The target is a DUF4397 domain-containing protein, and the sequence used here may cover just one domain of it: MQIKKLLPLLLMLFACGKEATIKPPPKAAYLMFYNGAPDFYNAKSMVLVNNQHAGQLAYNDNGRGLIGAYNSSLYQFTDTGDFRIAFSDSTIKAAKITEGIYHFADKKHYTIYLADSLGFYETMYTSDDVNPDPGMAKIRLLHLSPDAGAVSLLLDKSAVKGIQDLHFRGVTDYIPVSPDVKPAIRIMNGDNQLVRKSFPLEAGKCYTMILRGYNNTPDGDVNKTLNLSTIINF

The binder is a nanobody (VHH) of 118 residues, and the series of variants starts from this design: EVQLVESGGRLVRTGGSLRLSCAASGSISRIDRMGWFRQAPGKEREVVALIAFDTDSTWHADFVKGRFTISRDNAKNTVYLQMNSLKPEDTAVYYCAARDSETRLTYWGQGTQVTVSS

The two are predicted to dock like this:
């Protein structure tokens, strides 16, 4: 048994013995990763946690290739404290394209994001709400579109109070909304509709909706076009 | 292997104008994009404007649209940031950045201070 652990930074944990999941330590933080950088459309980013490889992420991906994802939520546990999170191109040894130092507190959940503007990469993180409302869905908006401008969100023609005037790399608080299996979710810049999508909003779930890509796509590459994605925090 | 040198930062009055320059030197043949970032005290660094060399496409952050313009002089391997209608909130260290087209690495300059007085 043991073995067990180095953790290529713990986050990457896993795996042997019985069919049991690996238990988190008594003090732990929980991390998810997301690649929101449209200029990685046809490549993968390697995630490094304290310079140890933690997995790979394609554009608009939050867990494929990550080692040790914590069950269905794709959160991984790690020690608390300050951590260096870096991203690199998976085809380039050890060359970090961006990094940040983040503090992770006990029992808290975080998502760390890769973002970019025309191939200039940055990282950011959010503290995530994983405490469900049994009768409602909770939603928030994260703005990772470099050129969409200030945005607001409508559900079925109604403005969502608290999701308005959001700028690039901004994130809102979570807002409780009525569950709906097929809502019309619209991202607006003033009166101009930028994106319309539908995702099921289930009671007892927490969602981060992510506005990503280019409103005016560089070189006309349709794979980088403005779009809306959803990740489940709980 | 790539050096970037910013110049032109200084103290200006609200409503004034300023032009920043960034000269690139060294092994610059694979640099396919350059841009301007800024960092105010106690804040994270943020992107201001970018230019792609192959298309001359530009991007400007919302907080500077209509006021700042990035441009390029290919003959001198230099990019500029024309800053008009300056506001106190534009006070920051401004950094030039350049990207290697094959490795995705970003090279950074040392920064130039812009201070906008009330």
């Amino acid at each position: 048994m043991q073995i067990k652990k180095l953790l290529p930074l713990l986050l990457m944990l896993f795996a042997c013995g019985k069919e049991a999941t690996i238990k988190p330590p008594p003090k732990a933080a929980y991390l998810m990763f997301y690649n929101g950088a449209p200029d990685f459309y046809n490549a993968k980013s390697m995630v490094l946690v304290n310079n140890q490889h933690a997995g790979q992420l394609a554009y608009n991906d939050n867990g494929r290739g990550l080692i040790g994802a914590y069950n269905s939520s794709l959160y991984q546990f790690t020690d608390t404290g300050d951590f260096r999170i870096a991203f690199s191109d998976s085809t380039i040894k050890a060359a970090k394209i961006t990094e940040g130092i983040y503090h992770f507190a006990d029992k808290k959940h975080y998502t760390i994001y890769l973002a970019d503007s025309l191939g200039f990469y940055e990282t950011m993180y959010t503290s995530d709400d994983v405490n469900p409302d049994p009768g409602m869905a909770k939603i928030r908006l994260l703005h990772l579109s470099p050129d969409a401008g200030a945005v607001s969100l409508l559900l079925d023609k109604s403005a969502v109070k608290g999701i308005q005037d959001l700028h690039f790399r901004g994130v809102t608080d979570y807002i409780p909304v009525s569950p709906d299996v097929k809502p019309a979710i619209r991202i607006m810049n003033g009166d101009n509709q930028l994106v319309r999508k539908s995702f099921p909003l289930e009671a007892g779930k927490c969602y981060t909706m992510i506005l990503r890509g280019y409103n005016n796509t560089p070189d006309g590459d349709v794979n980088k076009t403005l779009n809306l994605s959803t990740i489940i925090n709980f | 292997e790539v050096q970037l040198v910013e110049s032109g930062g200084r103290l200006v009055r609200t409503g004034g104008s300023l032009r920043l320059s960034c000269a690139a030197s060294g092994s610059i043949s694979r640099i396919d994009r350059m841009g301007w970032f800024r960092q105010a005290p106690g804040k994270e660094r943020e992107v201001v404007a970018l230019i792609a060399f192959d298309t001359d496409s530009t991007w400007h952050a919302d907080f500077v649209k209509g006021r700042f313009t990035i441009s390029r002089d290919n003959a001198k391997n230099t990019v500029y940031l024309q800053m008009n209608s300056l506001k106190p909130e534009d006070t920051a260290v401004y950094y030039c950045a350049a990207r290697d087209s094959e490795t995705r690495l970003t090279y950074w300059g040392q920064g130039t201070q812009v201070t906008v007085s009330s």

The site combines strands and loops. It includes the target's stretch from Ser117 to Glu122, which carries the hydrophobic side chains of Leu118, Phe120 and Tyr121, along with acidic residues such as Asp39, Asp89 and Asp147. Numbering is sequential along each chain and follows no antibody scheme. All structures and binding outcomes here are computed, not measured.

In the starting design, the binder's Arg33 (CDR1), Phe37 (framework), Leu50 (CDR2), and Ala97, Arg99 and Thr106 (CDR3) gather around target Phe120. Binder Trp59 lies against target Leu118, Pro146 and Asp147, while binder Arg104 forms a salt bridge with target Asp89.

Trial 1 is p.Arg99Tyr, in CDR3. Judged against the starting design, it confers diminished predicted binding. The arginine rests against target Gly119 and Phe120, whereas the tyrosine variant cannot be placed on the target with confidence. A rigid ring may fit poorly where a flexible chain lay, though there are no reliable new contacts to check this against. Arg99 stays.

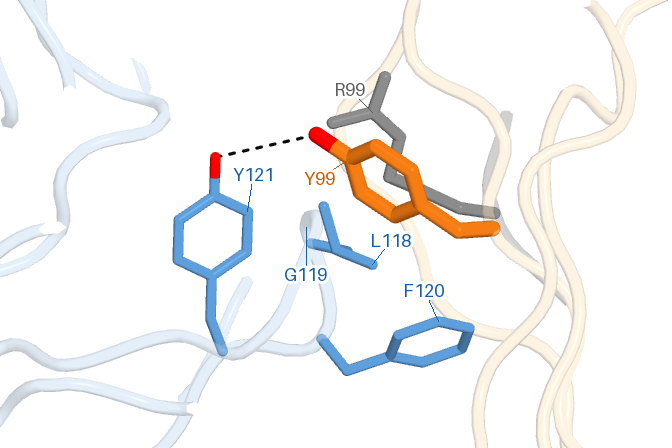
The p.Arg99Tyr edit, with the old side chain in gray, the new one in orange, and target Leu118, Gly119, Phe120 and Tyr121 in blue. These views use one predicted model apiece and draw its polar contacts as dashes; the text goes by what most predictions agree on, which may be fewer bonds.

Trial 2 is p.Leu105Arg, also in CDR3. In this variant, the modelled bond with the target is stronger than in the starting design. The leucine only grazes target Lys96, and the arginine only grazes Lys96 and Ile97, so local contacts explain little. Elsewhere, binder Arg45 gains a salt bridge with target Glu122, and binder Phe37 and Glu44 meet target Ser117 and Arg169, respectively. Binder Arg33 stops packing against target Leu118, and binder Leu50 leaves target Ser117. The benefit may come from a shift that engages the framework. The edit is carried forward.

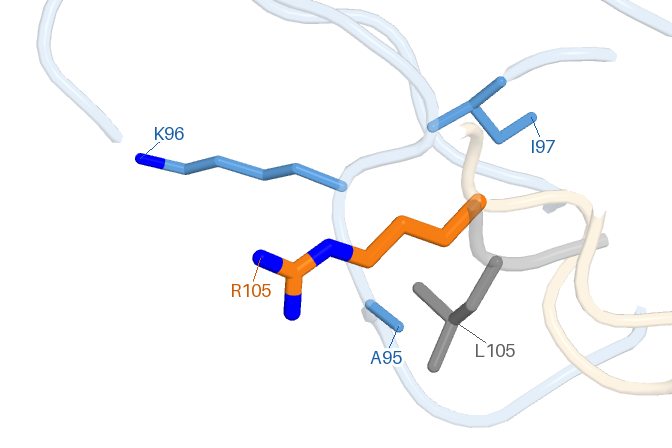
The p.Leu105Arg edit beside target Ala95, Lys96 and Ile97.

Trial 3 is p.Thr103Val, in CDR3, and binding is expected to deteriorate relative to the best design so far. Threonine sits against target Ala95; valine gives up that contact and merely brushes target Ile92 and Ile97. The side chains are similar in size, which suggests that the hydroxyl helps position this part of the loop. Thr103 stays.

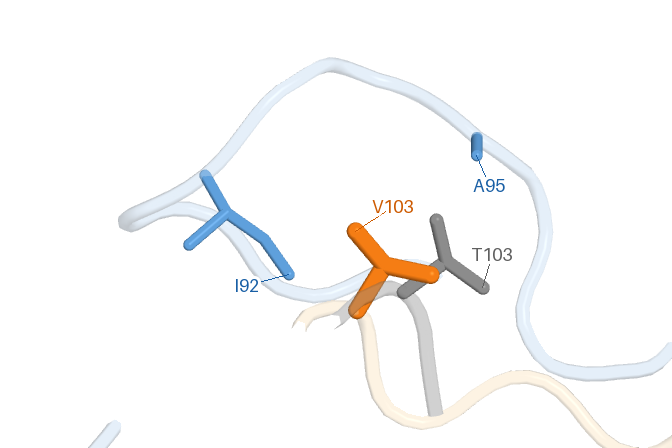
The p.Thr103Val edit with target Ile92 and Ala95.

Trial 4 is p.Arg33Leu, in CDR1. Compared with the best design so far, it confers greatly diminished predicted binding. Arginine donates a hydrogen bond to the backbone of target Leu118 and leans on target Phe120. Leucine keeps the contact with the ring but has no side-chain donor, so the missing hydrogen bond is the likely cost. The edit is dropped.

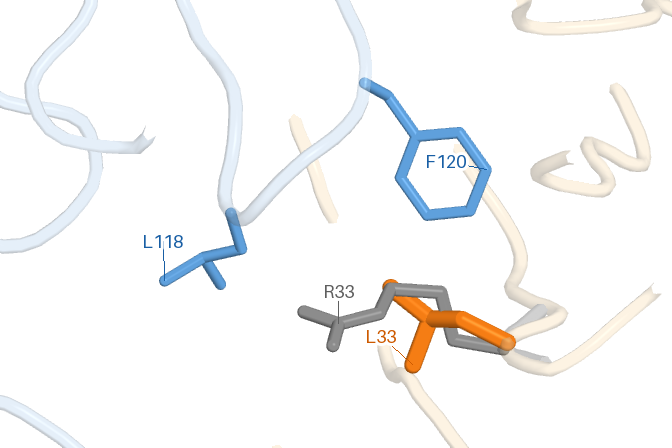
The p.Arg33Leu edit with target Leu118 and Phe120.

Trial 5 is p.Arg33Lys. Here the computed bond with the target is stronger than in the best design so far. Lysine preserves the hydrogen bond to the target's Leu118 backbone and the packing against Phe120, while binder Trp59 loses contact with target Asp147. The contacts do not explain the gain, although a compact amine may fit more easily than a broad guanidinium group. Lys33 is carried forward alongside Arg105.

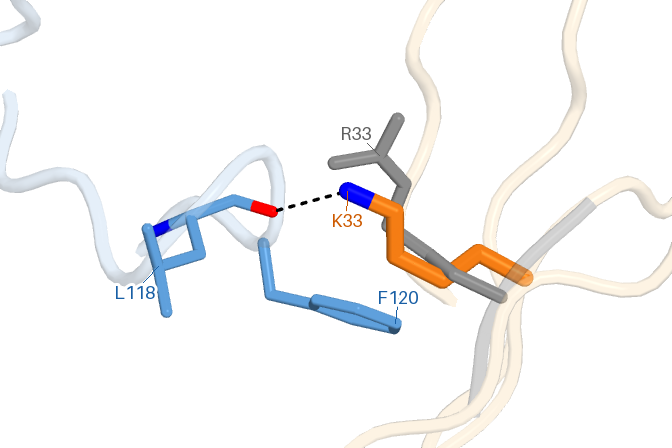
The p.Arg33Lys edit with target Leu118 and Phe120.

Trial 6 is p.Thr106Val, in CDR3, for which predicted binding deteriorates sharply. Threonine touches target Phe120, hydrogen-bonds to the backbone of target Tyr121, and pairs its own backbone with that of target Ile97. Valine retains only the Phe120 contact. Binder Arg104 also loses its hydrogen bond to the target's Asp39 backbone, and binder Phe37 and Thr103 part from target Ser117 and Ala95, respectively. New packing of binder Trp59 against target Pro146 and Asp147 does not compensate. Replacing the hydroxyl with a methyl appears to unsettle the surrounding loop, and Thr106 stays.

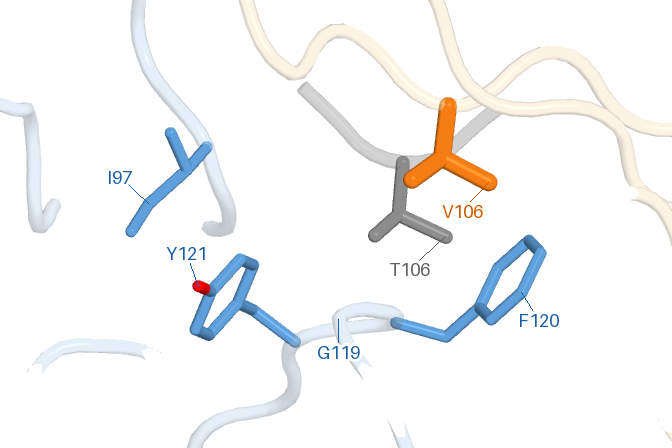
The p.Thr106Val edit among target Ile97, Gly119, Phe120 and Tyr121.

Trial 7 is p.Thr106His. Judged against the best design so far, it confers much poorer predicted binding. No dependable bound arrangement emerges, so the fate of threonine's contacts with target Ile97, Phe120 and Tyr121 is unknown. Histidine can form hydrogen bonds, but its ring is plausibly too large where the backbones come so close. The edit is set aside.

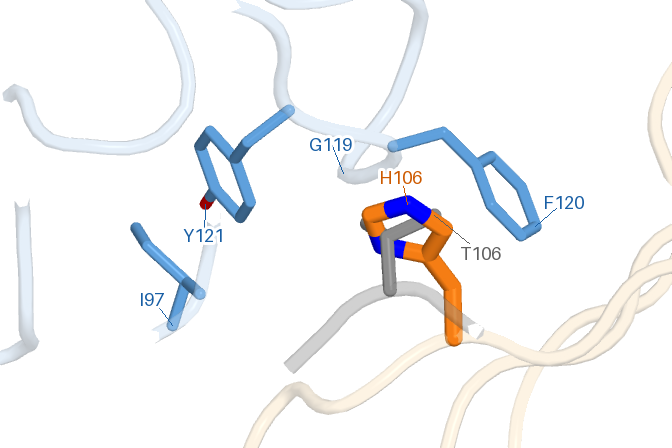
The p.Thr106His edit among target Ile97, Gly119, Phe120 and Tyr121.

Trial 8 is p.Arg105Phe. In this variant, the modelled bond is far weaker than in the best design so far. Arginine makes only glancing contact with target Lys96 and Ile97, yet with phenylalanine the binder's placement becomes uncertain. Since leucine also ranks below arginine, the position may prefer a charged, water-friendly side chain to a hydrophobic one. Arg105 stays.

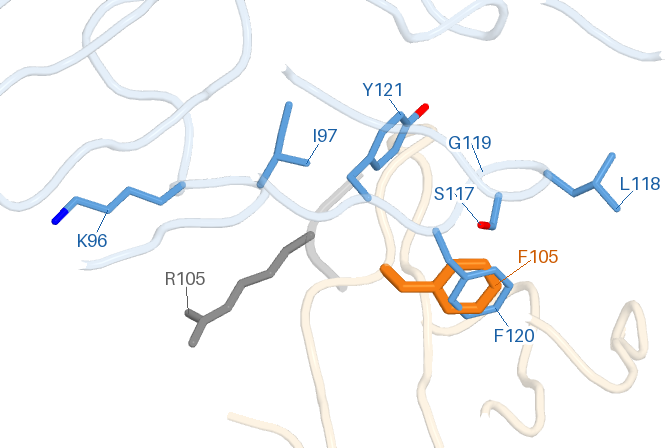
The p.Arg105Phe variant laid onto the earlier design's pose, with target Lys96, Ile97 and Ser117 through Tyr121.

Trial 9 is p.Thr103Lys, and binding is expected to fall steeply. Threonine rests on target Ala95, but the lysine variant yields no trustworthy pose for comparison. Taken with the valine result, this suggests a preference for a side chain that is both short and polar. Thr103 is retained.

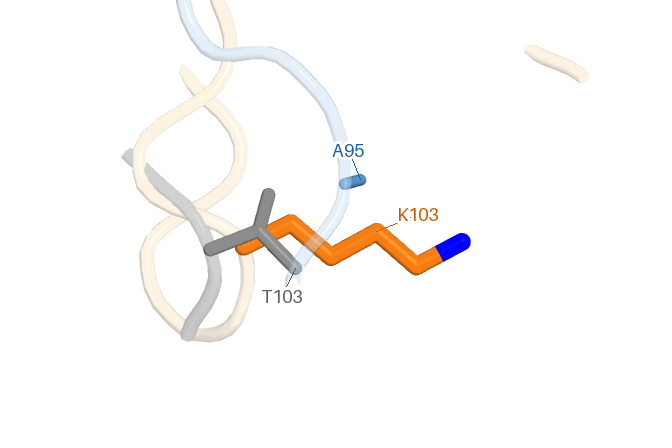
The p.Thr103Lys variant laid onto the earlier design's pose, with target Ala95.

Trial 10 is p.Met34Ala, in CDR1. Against the best design so far, it confers greatly reduced computed binding. Methionine and alanine alike scarcely reach target Phe120, so the interface contacts offer no explanation. This position usually points into a nanobody's core, and shortening it may remove support from CDR1, including the neighbouring Lys33. Met34 stays.

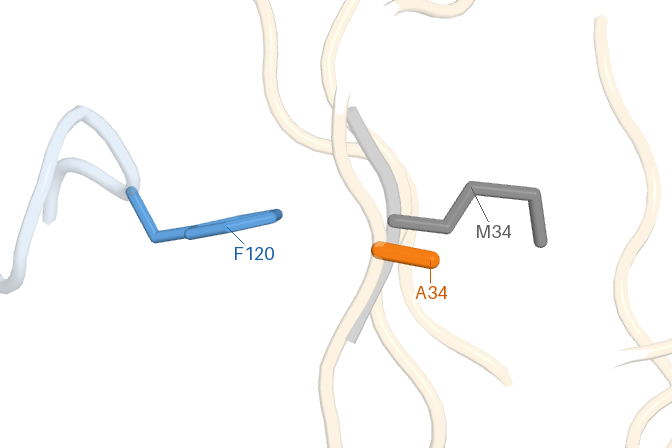
The p.Met34Ala edit with target Phe120.

Trial 11 is p.Arg99Phe. The predicted bond with the target is much weaker than in the best design so far. Arginine lies along target Gly119 and Phe120, while the phenylalanine variant, like the tyrosine one, has no well-defined position on the target. The shared aromatic ring or the lost charge therefore seems a likelier cause than tyrosine's hydroxyl. The edit is dropped.

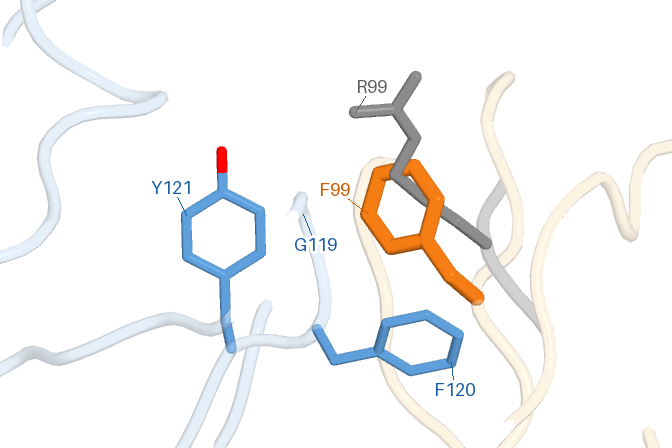
The p.Arg99Phe edit beside target Gly119, Phe120 and Tyr121.

Trial 12 is p.Thr106Glu, for which modelled binding deteriorates greatly. Glutamate keeps the contact with target Phe120 and a hydrogen bond to the Tyr121 backbone, but loses the backbone pairing with target Ile97. Also gone are the salt bridge from binder Arg45 to target Glu122, the contact of binder Thr103 with target Ala95, and the hydrogen bond from binder Arg104 to target Asp39. Binder Trp59 and Arg104 pick up packing against target Asp147 and Ile92, respectively. Bonding to Tyr121 is apparently not enough if a longer, charged side chain displaces the loop. Thr106 stays.

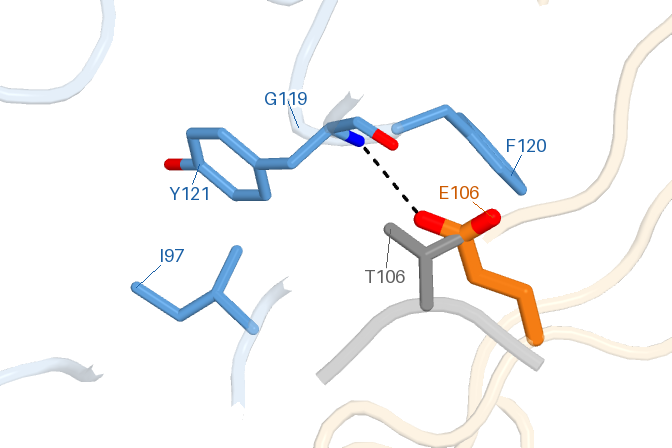
The p.Thr106Glu edit among target Ile97, Gly119, Phe120 and Tyr121.

Trial 13 is p.Lys33Ile. Judged against the best design so far, it confers severely diminished predicted binding. Lysine reaches the backbone of target Leu118 while lying against Phe120; the isoleucine variant cannot be positioned reliably. Like leucine, isoleucine lacks a side-chain donor, which supports the inference that hydrophobic contact alone is insufficient here. Lys33 is kept.

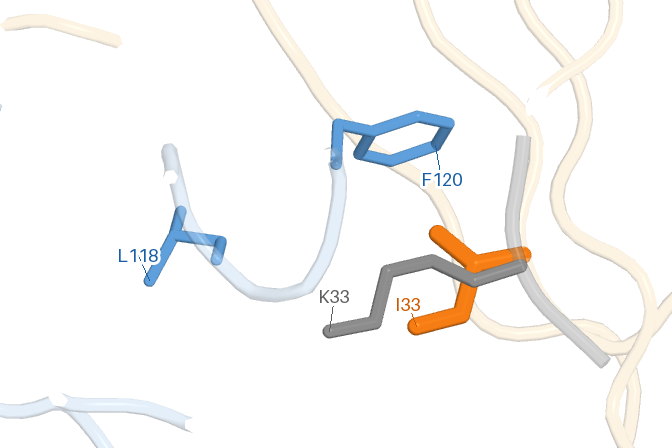
The p.Lys33Ile edit with target Leu118 and Phe120.

Trial 14 is p.Trp59Phe, in CDR2. In this variant, the computed bond is far weaker than in the best design so far. Tryptophan lies against target Leu118. Phenylalanine keeps that contact and adds target Asp147, while binder Thr103 comes away from target Ala95. These modest changes do not readily account for so large a drop, though the broader indole may cover the surface better. Trp59 stays.

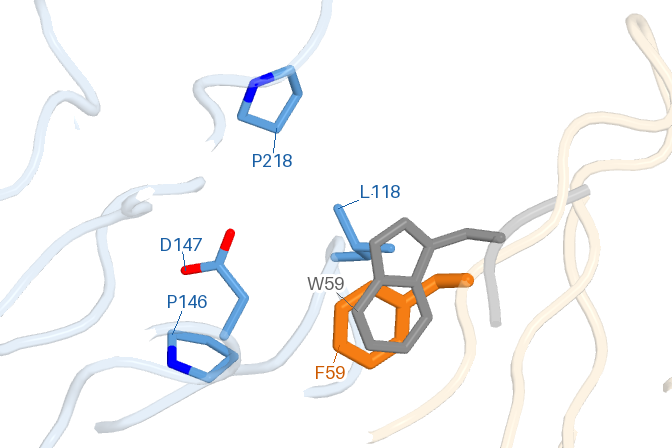
The p.Trp59Phe edit with target Leu118, Pro146, Asp147 and Pro218.

Trial 15 is p.Arg99Ala, and binding is predicted to worsen sharply. Alanine still touches target Phe120 but no longer reaches Gly119. Binder Lys33 now rests against that glycine and loses its hydrogen bond to the target's Leu118 backbone. Arginine may thus fill space in a way that keeps Lys33 aimed at its partner, a role for which alanine seems too short and the aromatic rings poorly shaped. Arg99 is retained.

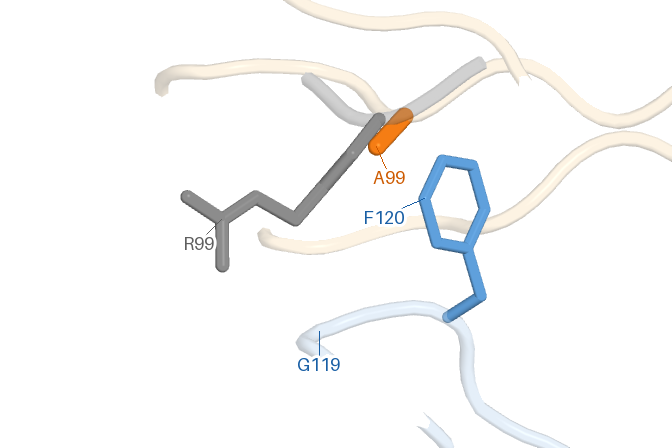
The p.Arg99Ala edit beside target Gly119 and Phe120.

Trial 16 is p.Ala97Lys, at the base of CDR3. Compared with the best design so far, it confers much weaker predicted binding. Alanine's methyl group sits against target Phe120, and the lysine variant gives no credible bound pose. A long, charged side chain probably crowds the space that the target's ring occupies. Ala97 stays.

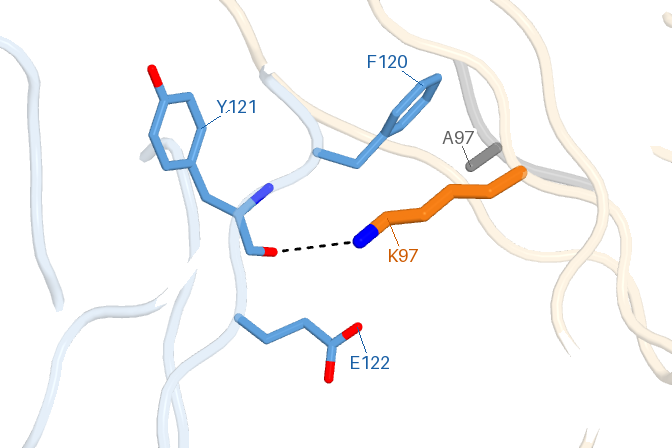
The p.Ala97Lys edit with target Phe120, Tyr121 and Glu122.

Trial 17 is p.Leu50Val, in CDR2. In this variant, the modelled bond with the target is stronger than in the best design so far. Leucine and valine both contact target Leu118 and Phe120, so no new partner explains the gain. The shorter side chain may let those target residues settle more comfortably while keeping their surroundings hydrophobic. The edit is carried forward.

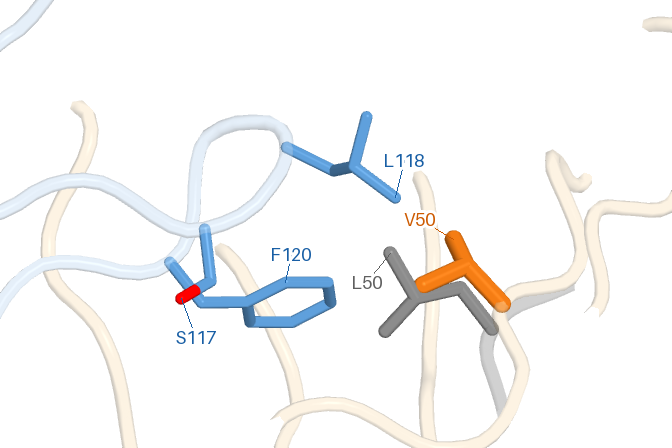
The p.Leu50Val edit with target Ser117, Leu118 and Phe120.

The best design overall is p.Arg33Lys/p.Leu50Val/p.Leu105Arg. Its predicted binding is far better than that of the starting design, and its interface is modelled with confidence. Its sequence is: EVQLVESGGRLVRTGGSLRLSCAASGSISRIDKMGWFRQAPGKEREVVAVIAFDTDSTWHADFVKGRFTISRDNAKNTVYLQMNSLKPEDTAVYYCAARDSETRRTYWGQGTQVTVSS

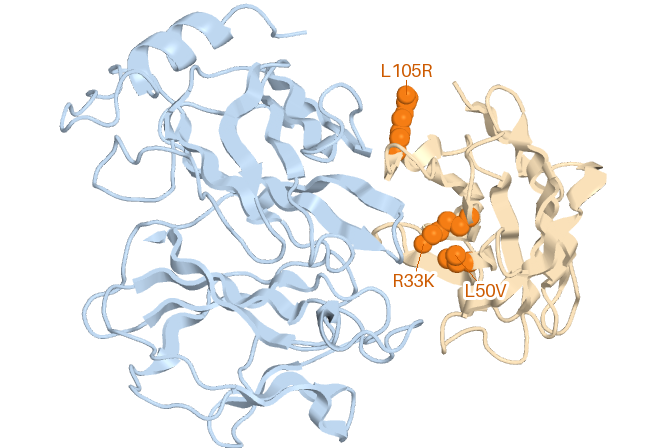
The whole final complex, with the target in pale blue, the binder in pale orange, and the side chains that differ from the start as orange spheres.

The predictions favor a binder that closely surrounds target Phe120 without crowding it. On the binder, that means a small Ala97, a compact hydrophobic Val50, an aromatic Phe37 and a long, flexible Arg99, with the broad ring of Trp59 against neighbouring target Leu118. Hydrogen bonds to the target's backbone accompany this packing. Binder position 33 does best with a long donor that reaches target Leu118, lysine ahead of arginine, and position 106 with a small, hydroxyl-bearing threonine that bonds to target Tyr121 while allowing backbone pairing with target Ile97.

Around that centre, the models favor a short, polar Thr103, arginine over a hydrophobic residue at binder position 105, and an intact Met34. Binder Arg104, Arg45 and Glu44 form salt bridges with target Asp89, Glu122 and Arg169, respectively, although no trial tests these positions directly. The binder changes that the predictions argue against are purely hydrophobic residues at 33, aromatic rings or alanine at 99, lysine at 97, valine or lysine at 103, smaller side chains at 34 and 59, and any of the bulkier or nonpolar replacements tried at 106.